Stepwise changes to a minibinder against a bacterial transposase

The target is a Gammaproteobacteria protein annotated as "Transposase and inactivated derivatives", possibly one domain of it.

Target sequence: MTSARRMLIDANTTPFYHVINRCVRRAFLCGEDKLTGRSYEHRRGWIVDKIKALSAIFCIDICAYAVMNNHYHLVLKIDVEEAKTLSPKEVISRWCQITKGHTVATKYMNGEALIDGERMLLDGLITEWHERLSSISCL

Starting binder sequence: ESLYKKALRILKEKGLNAMFAYLKKKFSEKEAARYAAAFLIAIDENGDSDEDVIKAFNLVKFED

In silico complex, binder last:
């Protein structure tokens, strides 16, 4: 599945980003396929729900959105204050909603003791995942 | 020259940051962001006429 994105960056003022995602393997995200008569309009609600769910996981505010039949636009703002307040456990919890994470993070969240090498790996993962949660490119 | 035409000219000539700064002189940051989003989507989908911007406002959703 291929997605296209366009980002606009404001280095000196409040940054806003314009992101476009397309579904190139299917002709439609939503709406009606006039050739087959199939309606994909019910998917519009699913797309909006997913966008809002991702906004709750990432430190990114959805300023505006538009859902078209075969792509959608987002206008986003990075929530820098939210990003600064995330604890290590919150970072792990949010990131693991997107992917399986890592076994060392699971051990930590379960209260299991970590040896020094595992702790070093965990600290690196937390740092990386923290940065990704406020990154438009990972969304 | 209308507000919309001036904003779009600034965007085209000087970029998003300049257009956003112009809009913030006229509107709150929230309202300026709403106008900027509509302009960005309209240009990408339709073009930059007044009619195209109106169409974009009908397609764009905001949390408000």
């Amino acid at each position: 599945m291929t997605s296209a994105r366009r980002m606009l960056i404001d280095a000196n003022t409040t940054p806003f980003y314009h992101v476009i995602n397309r579904c190139v393997r299917r002709a439609f995200l939503c709406g009606e396929d006039k050739l087959t008569g199939r309606s994909y309009e019910h998917r519009r609600g699913w797309i909006v729900d997913k966008i809002k769910a991702l906004s709750a996981i990432f430190c990114i505010d959805i300023c505006a959105y538009a859902v078209m039949n075969n792509h959608y636009h987002l206008v986003l703002k990075i929530d820098v204050e939210e990003a600064k307040t995330l604890s290590p456990k919150e970072v792990i919890s949010r990131w693991c909603q997107i992917t399986k994470g890592h076994t060392v993070a699971t051990k930590y969240m379960n209260g299991e003791a970590l040896i020094d090498g595992e702790r070093m790996l965990l600290d690196g993962l937390i740092t990386e995942w923290h940065e990704r949660l406020s990154s438009i490119s990972c969304l | 020259e209308s507000l919309y035409k001036k904003a779009l000219r600034i965007l085209k000539e000087k970029g998003l940051n300049a257009m956003f700064a112009y809009l913030k002189k006229k509107f709150s940051e929230k309202e300026a962001a709403r106008y900027a989003a509509a302009f960005l989507i309209a240009i990408d989908e339709n073009g930059d006429s007044d009619e195209d911007v109106i169409k974009a406002f009908n397609l764009v959703k905001f949390e408000d």

All structures and outcomes here are computed predictions, and none comes from an experiment.

The first mutant swaps binder Phe20 to Val in helix 2 and Glu29 to Tyr in helix 3. The starting binder has no reliable placement on the target, so neither old residue has known partners. Predicted binding is essentially unchanged, and the placement stays uncertain. The starting design remains the parent sequence, the best so far, from which the next mutant is made.

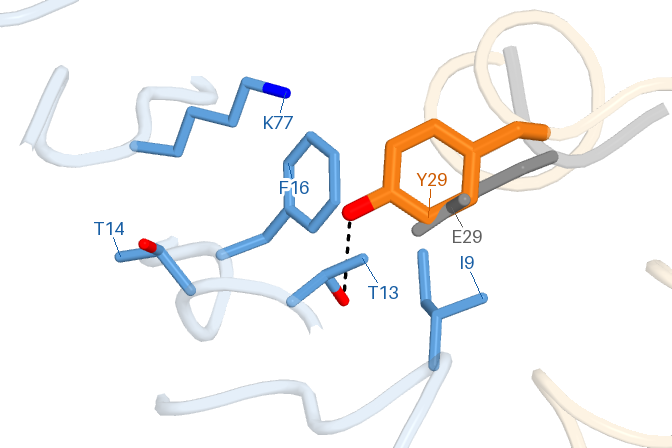
Glu29 to Tyr, with the old binder overlaid on the new pose: old side chain gray, new one orange, and target residues, including Phe16 and Lys77, blue. Throughout, dashed lines are the polar contacts of just the one model drawn; some don't hold up in repeat predictions, and the text doesn't count them.

Next, binder Lys26 goes to Gly, Glu29 to Lys and Ile41 to Lys, again with no old contacts to consult. This mutant ranks lower and is set aside. It has no dependable pose either, so contacts cannot explain the drop.

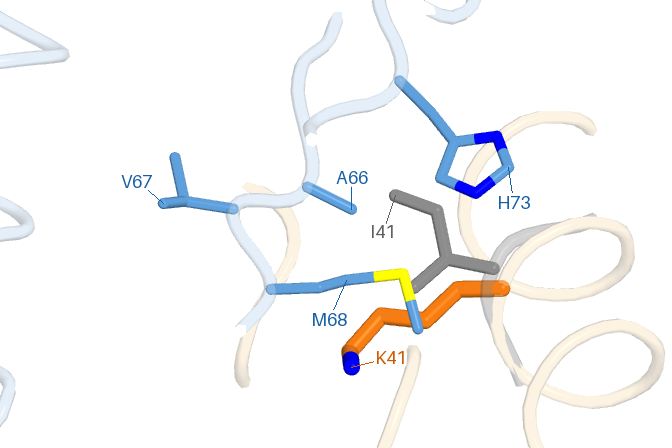
Ile41 to Lys near target Met68 and His73, with the old binder overlaid on the new pose.

Binder Ile41 to Lys is now paired with Asn17 to Pro, neither position having established partners. Predicted binding is reduced. No clear interface emerges, although the shared swap raises a suspicion about lysine at position 41.

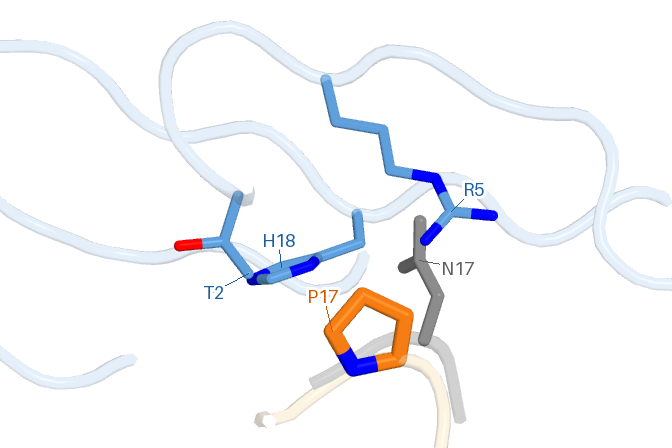
Asn17 to Pro near target Thr2, Arg5 and His18, with the old binder overlaid on the new pose.

The same unplaced binder then takes Leu3 to Glu in helix 1, Asn17 to Ile and Ile41 to Lys. It is predicted to bind more weakly than the parent sequence. Its location remains unresolved, and Lys41 is again the common thread, though it has not been tested alone.

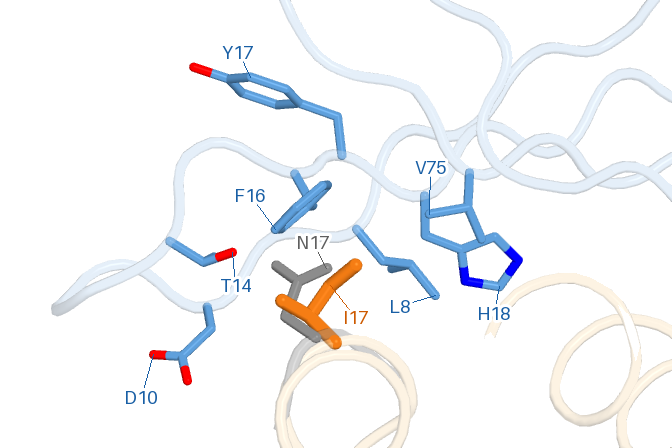
Asn17 to Ile near target Leu8, Phe16 and His18, with the old binder overlaid on the new pose.

Two charged binder residues without defined contacts become hydrophobic: Arg34 to Met in helix 3 and Glu63 to Leu in the C-terminal loop. Predicted binding is greatly improved, and this mutant becomes the parent sequence.

The binder now settles into a definite pose. Met34 rests against target Ala64. Leu63 nestles among target Ile51, Lys52, Ile62 and Tyr65, while its backbone hydrogen bonds to that of target Cys63. This largely nonpolar patch probably suits leucine better than glutamate, whose charge is costly to remove from water, but this mutant cannot separate the two swaps.

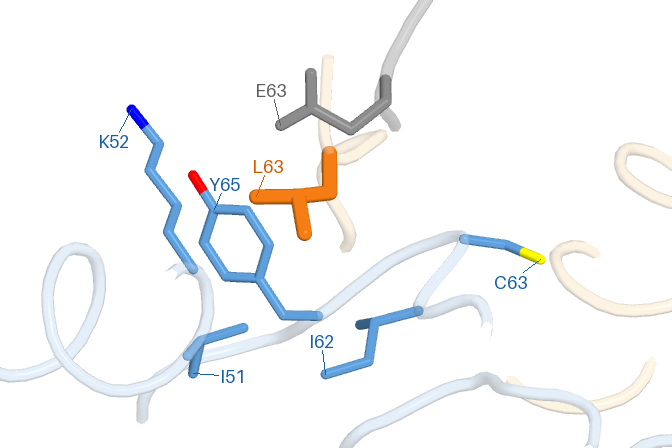
Glu63 to Leu among target Ile51, Lys52, Ile62, Cys63 and Tyr65.

The next swaps are Asn17 to Gly, Ile41 to Lys and Lys61 to Asp. Asn17 touches target Leu8 and hydrogen bonds to its backbone, Ile41 lies against target His18 and His73, and Lys61 leans on target Tyr65, pairing backbones with it. The mutant ranks far lower. The defined pose disappears, plausibly because three parts of the interface are disturbed together.

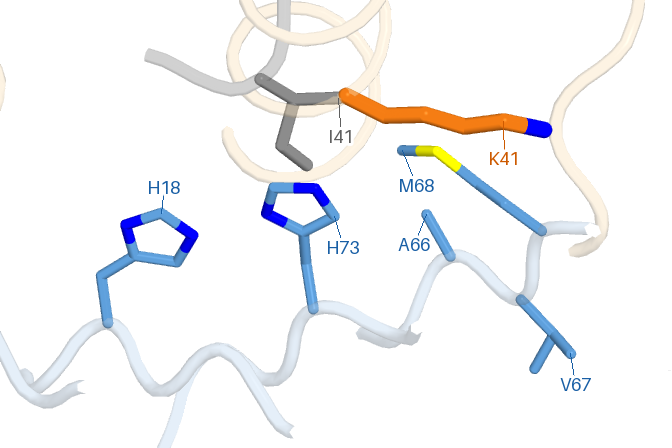
Ile41 to Lys near target His18, Met68 and His73.

In binder helix 2, Leu16 goes to Met and Asn17 to Arg. Leu16 contacts target Arg5 and Met7, beside the bond from Asn17 to target Leu8. Predicted binding is sharply reduced. The binder can no longer be placed reliably, perhaps because the longer side chains fit this particular arrangement poorly.

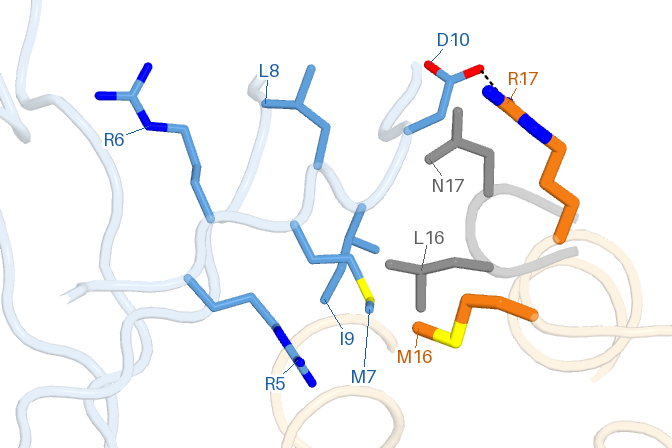
Leu16 to Met and Asn17 to Arg beside the target stretch from Arg5 to Asp10.

Another mutant combines Asn17 to Arg with Ala38 to Gly. Asn17 holds the target's Leu8 backbone, whereas binder Ala38 has no lasting partner. The result is predicted to bind much more weakly and lacks a settled pose. Losing the asparagine's hydrogen bond may matter, and flexible glycine may loosen helix 3.

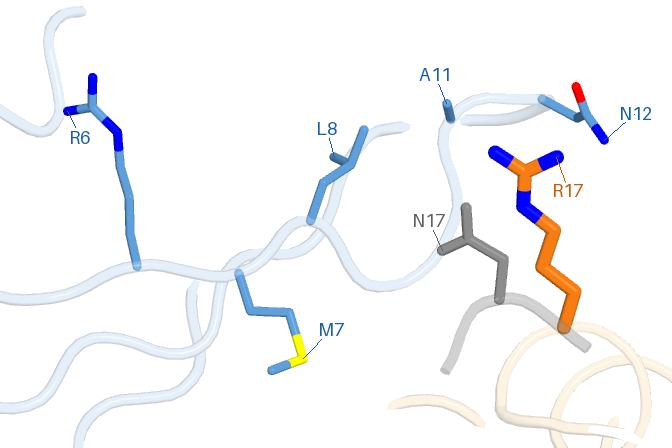
Asn17 to Arg near target Met7, Leu8 and Ala11.

Leu16 to Lys, Glu29 to Asp and Leu40 to Ala follow. Between them, the two leucines cover target Arg5, Met7 and His18, while Glu29 touches target Phe16 and forms a salt bridge with target Lys77. This combination ranks far below the parent sequence. With no trustworthy pose, the reasons are guesses: lysine may repel target Arg5, and the shorter side chains may fall short of their partners.

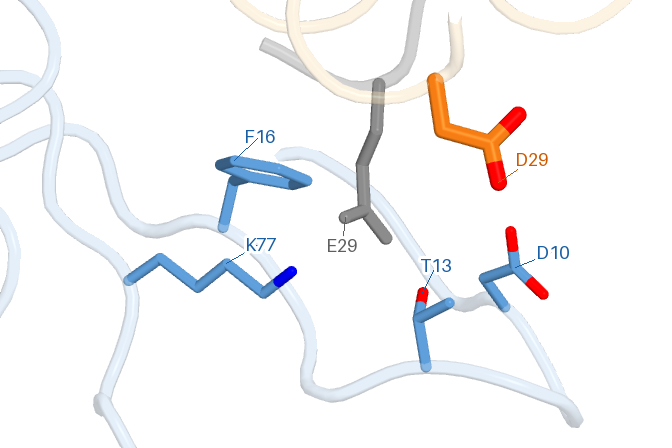
Glu29 to Asp near target Phe16 and Lys77.

Glu29 to Asp is then joined by Val60 to Ser and Phe62 to Tyr. Glu29 pairs with target Lys77, and the two loop residues only graze the target strand from Cys63 to Ala66. Predicted binding is greatly reduced, and the placement becomes uncertain. The added hydroxyls might unsettle the loop, though such light contacts explain little.

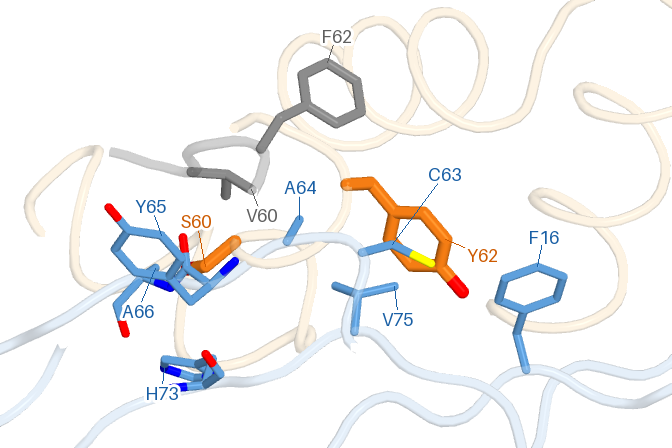
Val60 to Ser and Phe62 to Tyr near target Cys63 to Ala66, with the mutant overlaid on the earlier pose.

The next mutant carries Phe20 to Tyr, Leu59 to Gln and Leu63 to Lys. Phe20 meets target Met7, Ile9 and Phe16, Leu59 meets target Met68, and Leu63 occupies the patch around target Ile62. It ranks much lower and has no clear docking position. Each swap adds polarity at a hydrophobic contact, a likely shared cause.

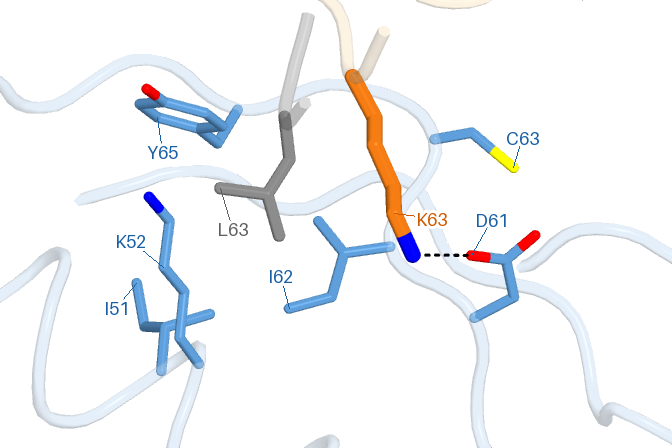
Leu63 to Lys near target Ile51, Lys52, Ile62 and Tyr65.

Leu16 to Met and Asn17 to Arg return, together with Met34 to Arg. On the target, Leu16 touches Arg5 and Met7, Asn17 touches Leu8, and Met34 touches Ala64. The mutant is predicted to bind more tightly, and all three swaps enter the parent sequence.

The pose shifts. Met16 now lies on target Ile9 and Arg17 on target Ala11, while Arg34 only brushes target Cys63 and Ala64. Binder Lys24 leaves target Ile9 for a salt bridge with target Asp10, and binder Phe20 trades target Met7 for that same aspartate. Binder Ala37 gains target Cys63, and binder Glu29 leaves target Phe16. The same helix 2 pair ranked far lower alongside Met34, so restoring Arg34 makes the difference here, possibly by allowing the shift. This also suggests that Leu63 drove the earlier gain.

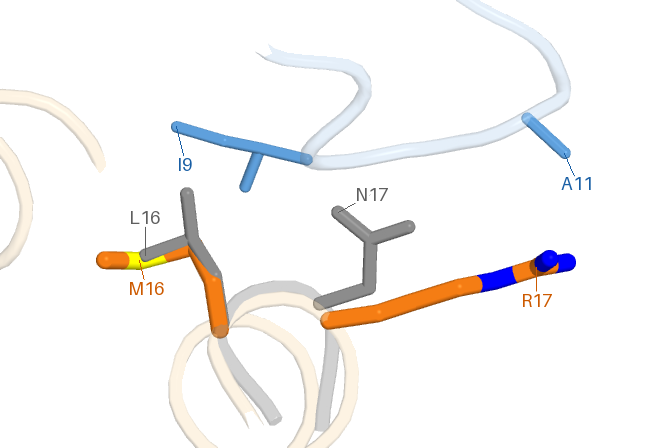
Asn17 to Arg and Leu16 to Met near target Ile9 and Ala11, with the old binder overlaid on the new pose.

From here, Ile41 goes to Lys and Glu51 to Asp. Ile41 sits among target Ala64, Tyr65, His73 and Val75, while Glu51, in binder helix 4, makes no consistent contact. Predicted binding falls steeply, and no firm pose remains. Burying a charge against these target strands is the likely problem, consistent with every Lys41 mutant so far.

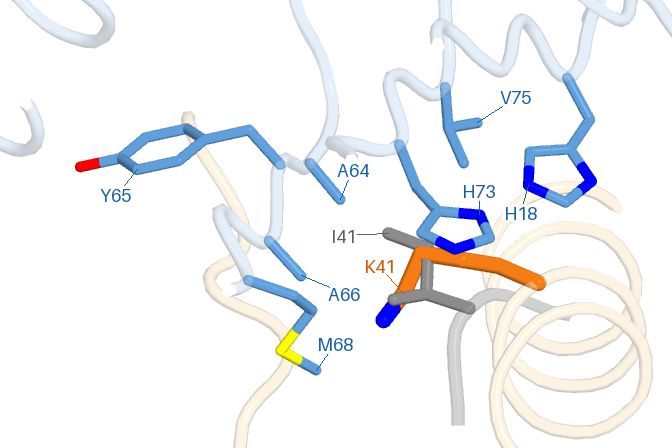
Ile41 to Lys near target Ala64, Tyr65, His73 and Val75.

Three swaps fall in helix 3: Ala38 to Asp, Asp44 to Leu and Glu45 to Ile. Ala38 skims target Ala64, and Asp44 contacts target His18 and His73. Glu45 lies against target Met68 and hydrogen bonds to target His71 and His73. The mutant ranks far lower, with its placement unresolved. A charge crowded against target Ala64, or lost polar partners for the histidines, could be responsible.

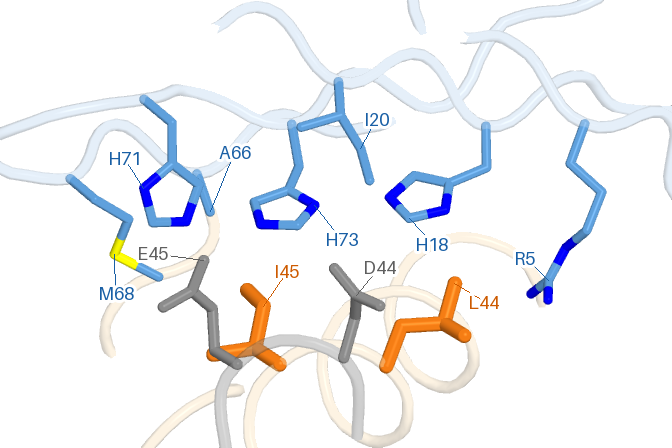
Glu45 to Ile and Asp44 to Leu near target His18, Met68, His71 and His73.

Met16 to Pro comes with Val60 to Ser and Phe62 to Tyr. Met16 rests on target Ile9 and Phe62 on target Ala64, with Val60 at the interface's edge. Much weaker binding is predicted, without a reliable pose. Proline may distort helix 2, and the loop pair has now appeared in two large drops.

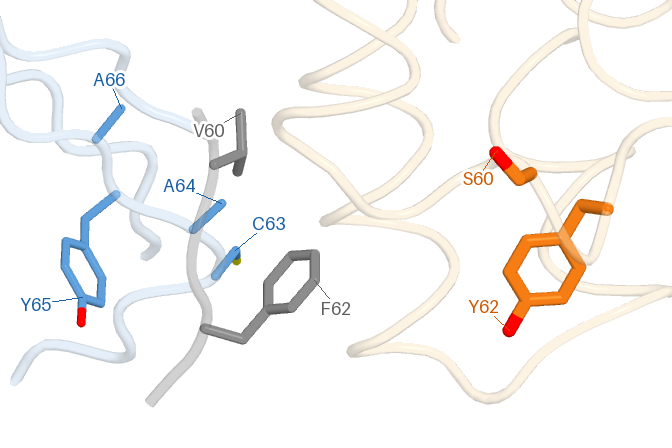
Phe62 to Tyr and Val60 to Ser near target Cys63 to Ala66, with the mutant overlaid on the earlier pose.

Helix 3 next takes Ala33 to Ile, Leu40 to Ile and Glu45 to Tyr. Ala33 touches target Phe16, Leu40 touches target Met7, and Glu45 engages target Met68, His71 and His73. This mutant ranks higher and becomes the parent sequence.

Ile33 reaches target Cys63 as well as Phe16, and Ile40 spreads across target Met7, Ile9, His18 and Val75. Tyr45 lies against target Met68 and His71, and binder Ala36 picks up target Ile9. Broader nonpolar packing seems to outweigh the lost glutamate hydrogen bonds, although no single swap can be credited.

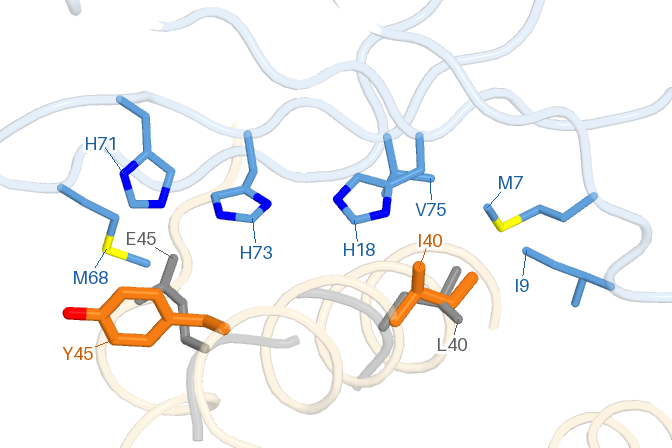
Leu40 to Ile and Glu45 to Tyr near target Met7, Ile9, His18, Met68, His71 and Val75.

Arg17 to Asn and Ile40 to Leu are tried with Val60 to Ile. Arg17 contacts target Ala11, Ile40 spans the patch just described, and Val60 grazes target Ala64 to Ala66. Predicted binding is greatly reduced. Asn17 only skims target Leu8 to Ala11, Leu40 misses target His18 and Val75, and Ile60 stays peripheral. The two restored residues probably fit the current pose less well.

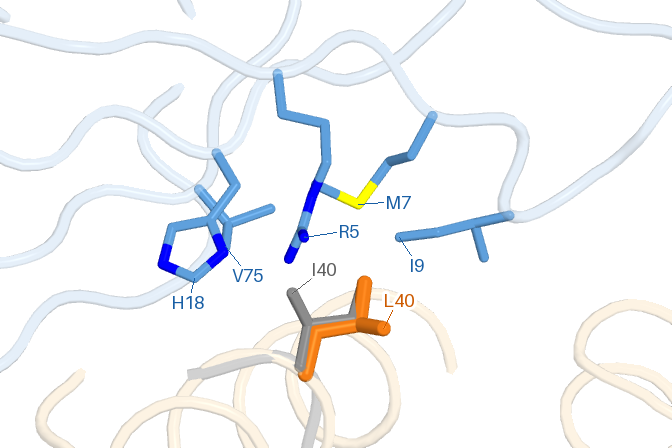
Ile40 to Leu near target Met7, Ile9, His18 and Val75.

Another mutant pairs Leu59 to Glu with Phe62 to Val. Leu59 lightly touches target Tyr65, Ala66 and Met68, and Phe62 covers target Ala64. It ranks far lower than the parent sequence. Glu59 finds no stable partner, Val62 merely brushes target Cys63 and Tyr65, and binder Tyr45 loses target His71. Hydrophobic bulk here may support neighboring contacts as well as its own.

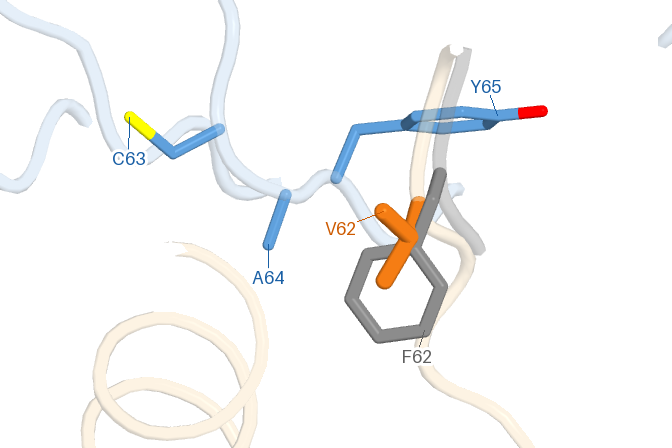
Phe62 to Val near target Cys63, Ala64 and Tyr65.

The best design overall carries Leu16 to Met, Asn17 to Arg, Ala33 to Ile, Leu40 to Ile, Glu45 to Tyr and Glu63 to Leu. It has a confidently modelled interface and is predicted to bind far more tightly than the starting binder.

Final binder sequence: ESLYKKALRILKEKGMRAMFAYLKKKFSEKEAIRYAAAFIIAIDYNGDSDEDVIKAFNLVKFLD

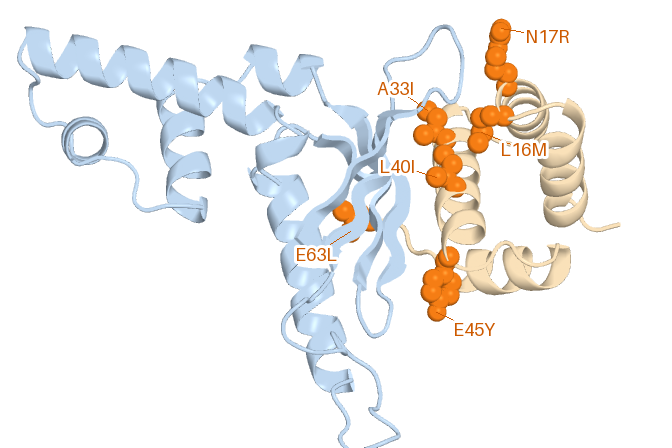
The whole final complex, with the target pale blue, the binder pale orange and side chains that differ from the start as orange spheres.

Against this target, the predictions favor a mostly hydrophobic helix 3 laid across the target's strands: isoleucines at binder positions 33, 40 and 41, small alanines at 36 and 37, Asp44 beside target His18, and an aromatic Tyr45 on target Met68 and His71. In the binder's terminal loop, they favor Lys61 pairing backbones with target Tyr65, bulky Phe62 over target Ala64, and nonpolar Leu63 by target Ile62. In helix 2, they favor Met16 and Phe20 on target Ile9, Arg17 on target Ala11 and a positive Lys24 opposite target Asp10, with Met16 and Arg17 helping only alongside binder Arg34.

The predictions disfavor lysine at binder position 41 most consistently. Mutants with more polar residues at 59, 60, 62 or 63, a smaller one at 62, or new glycines or prolines in the helices also rank lower, though each of those swaps came with others.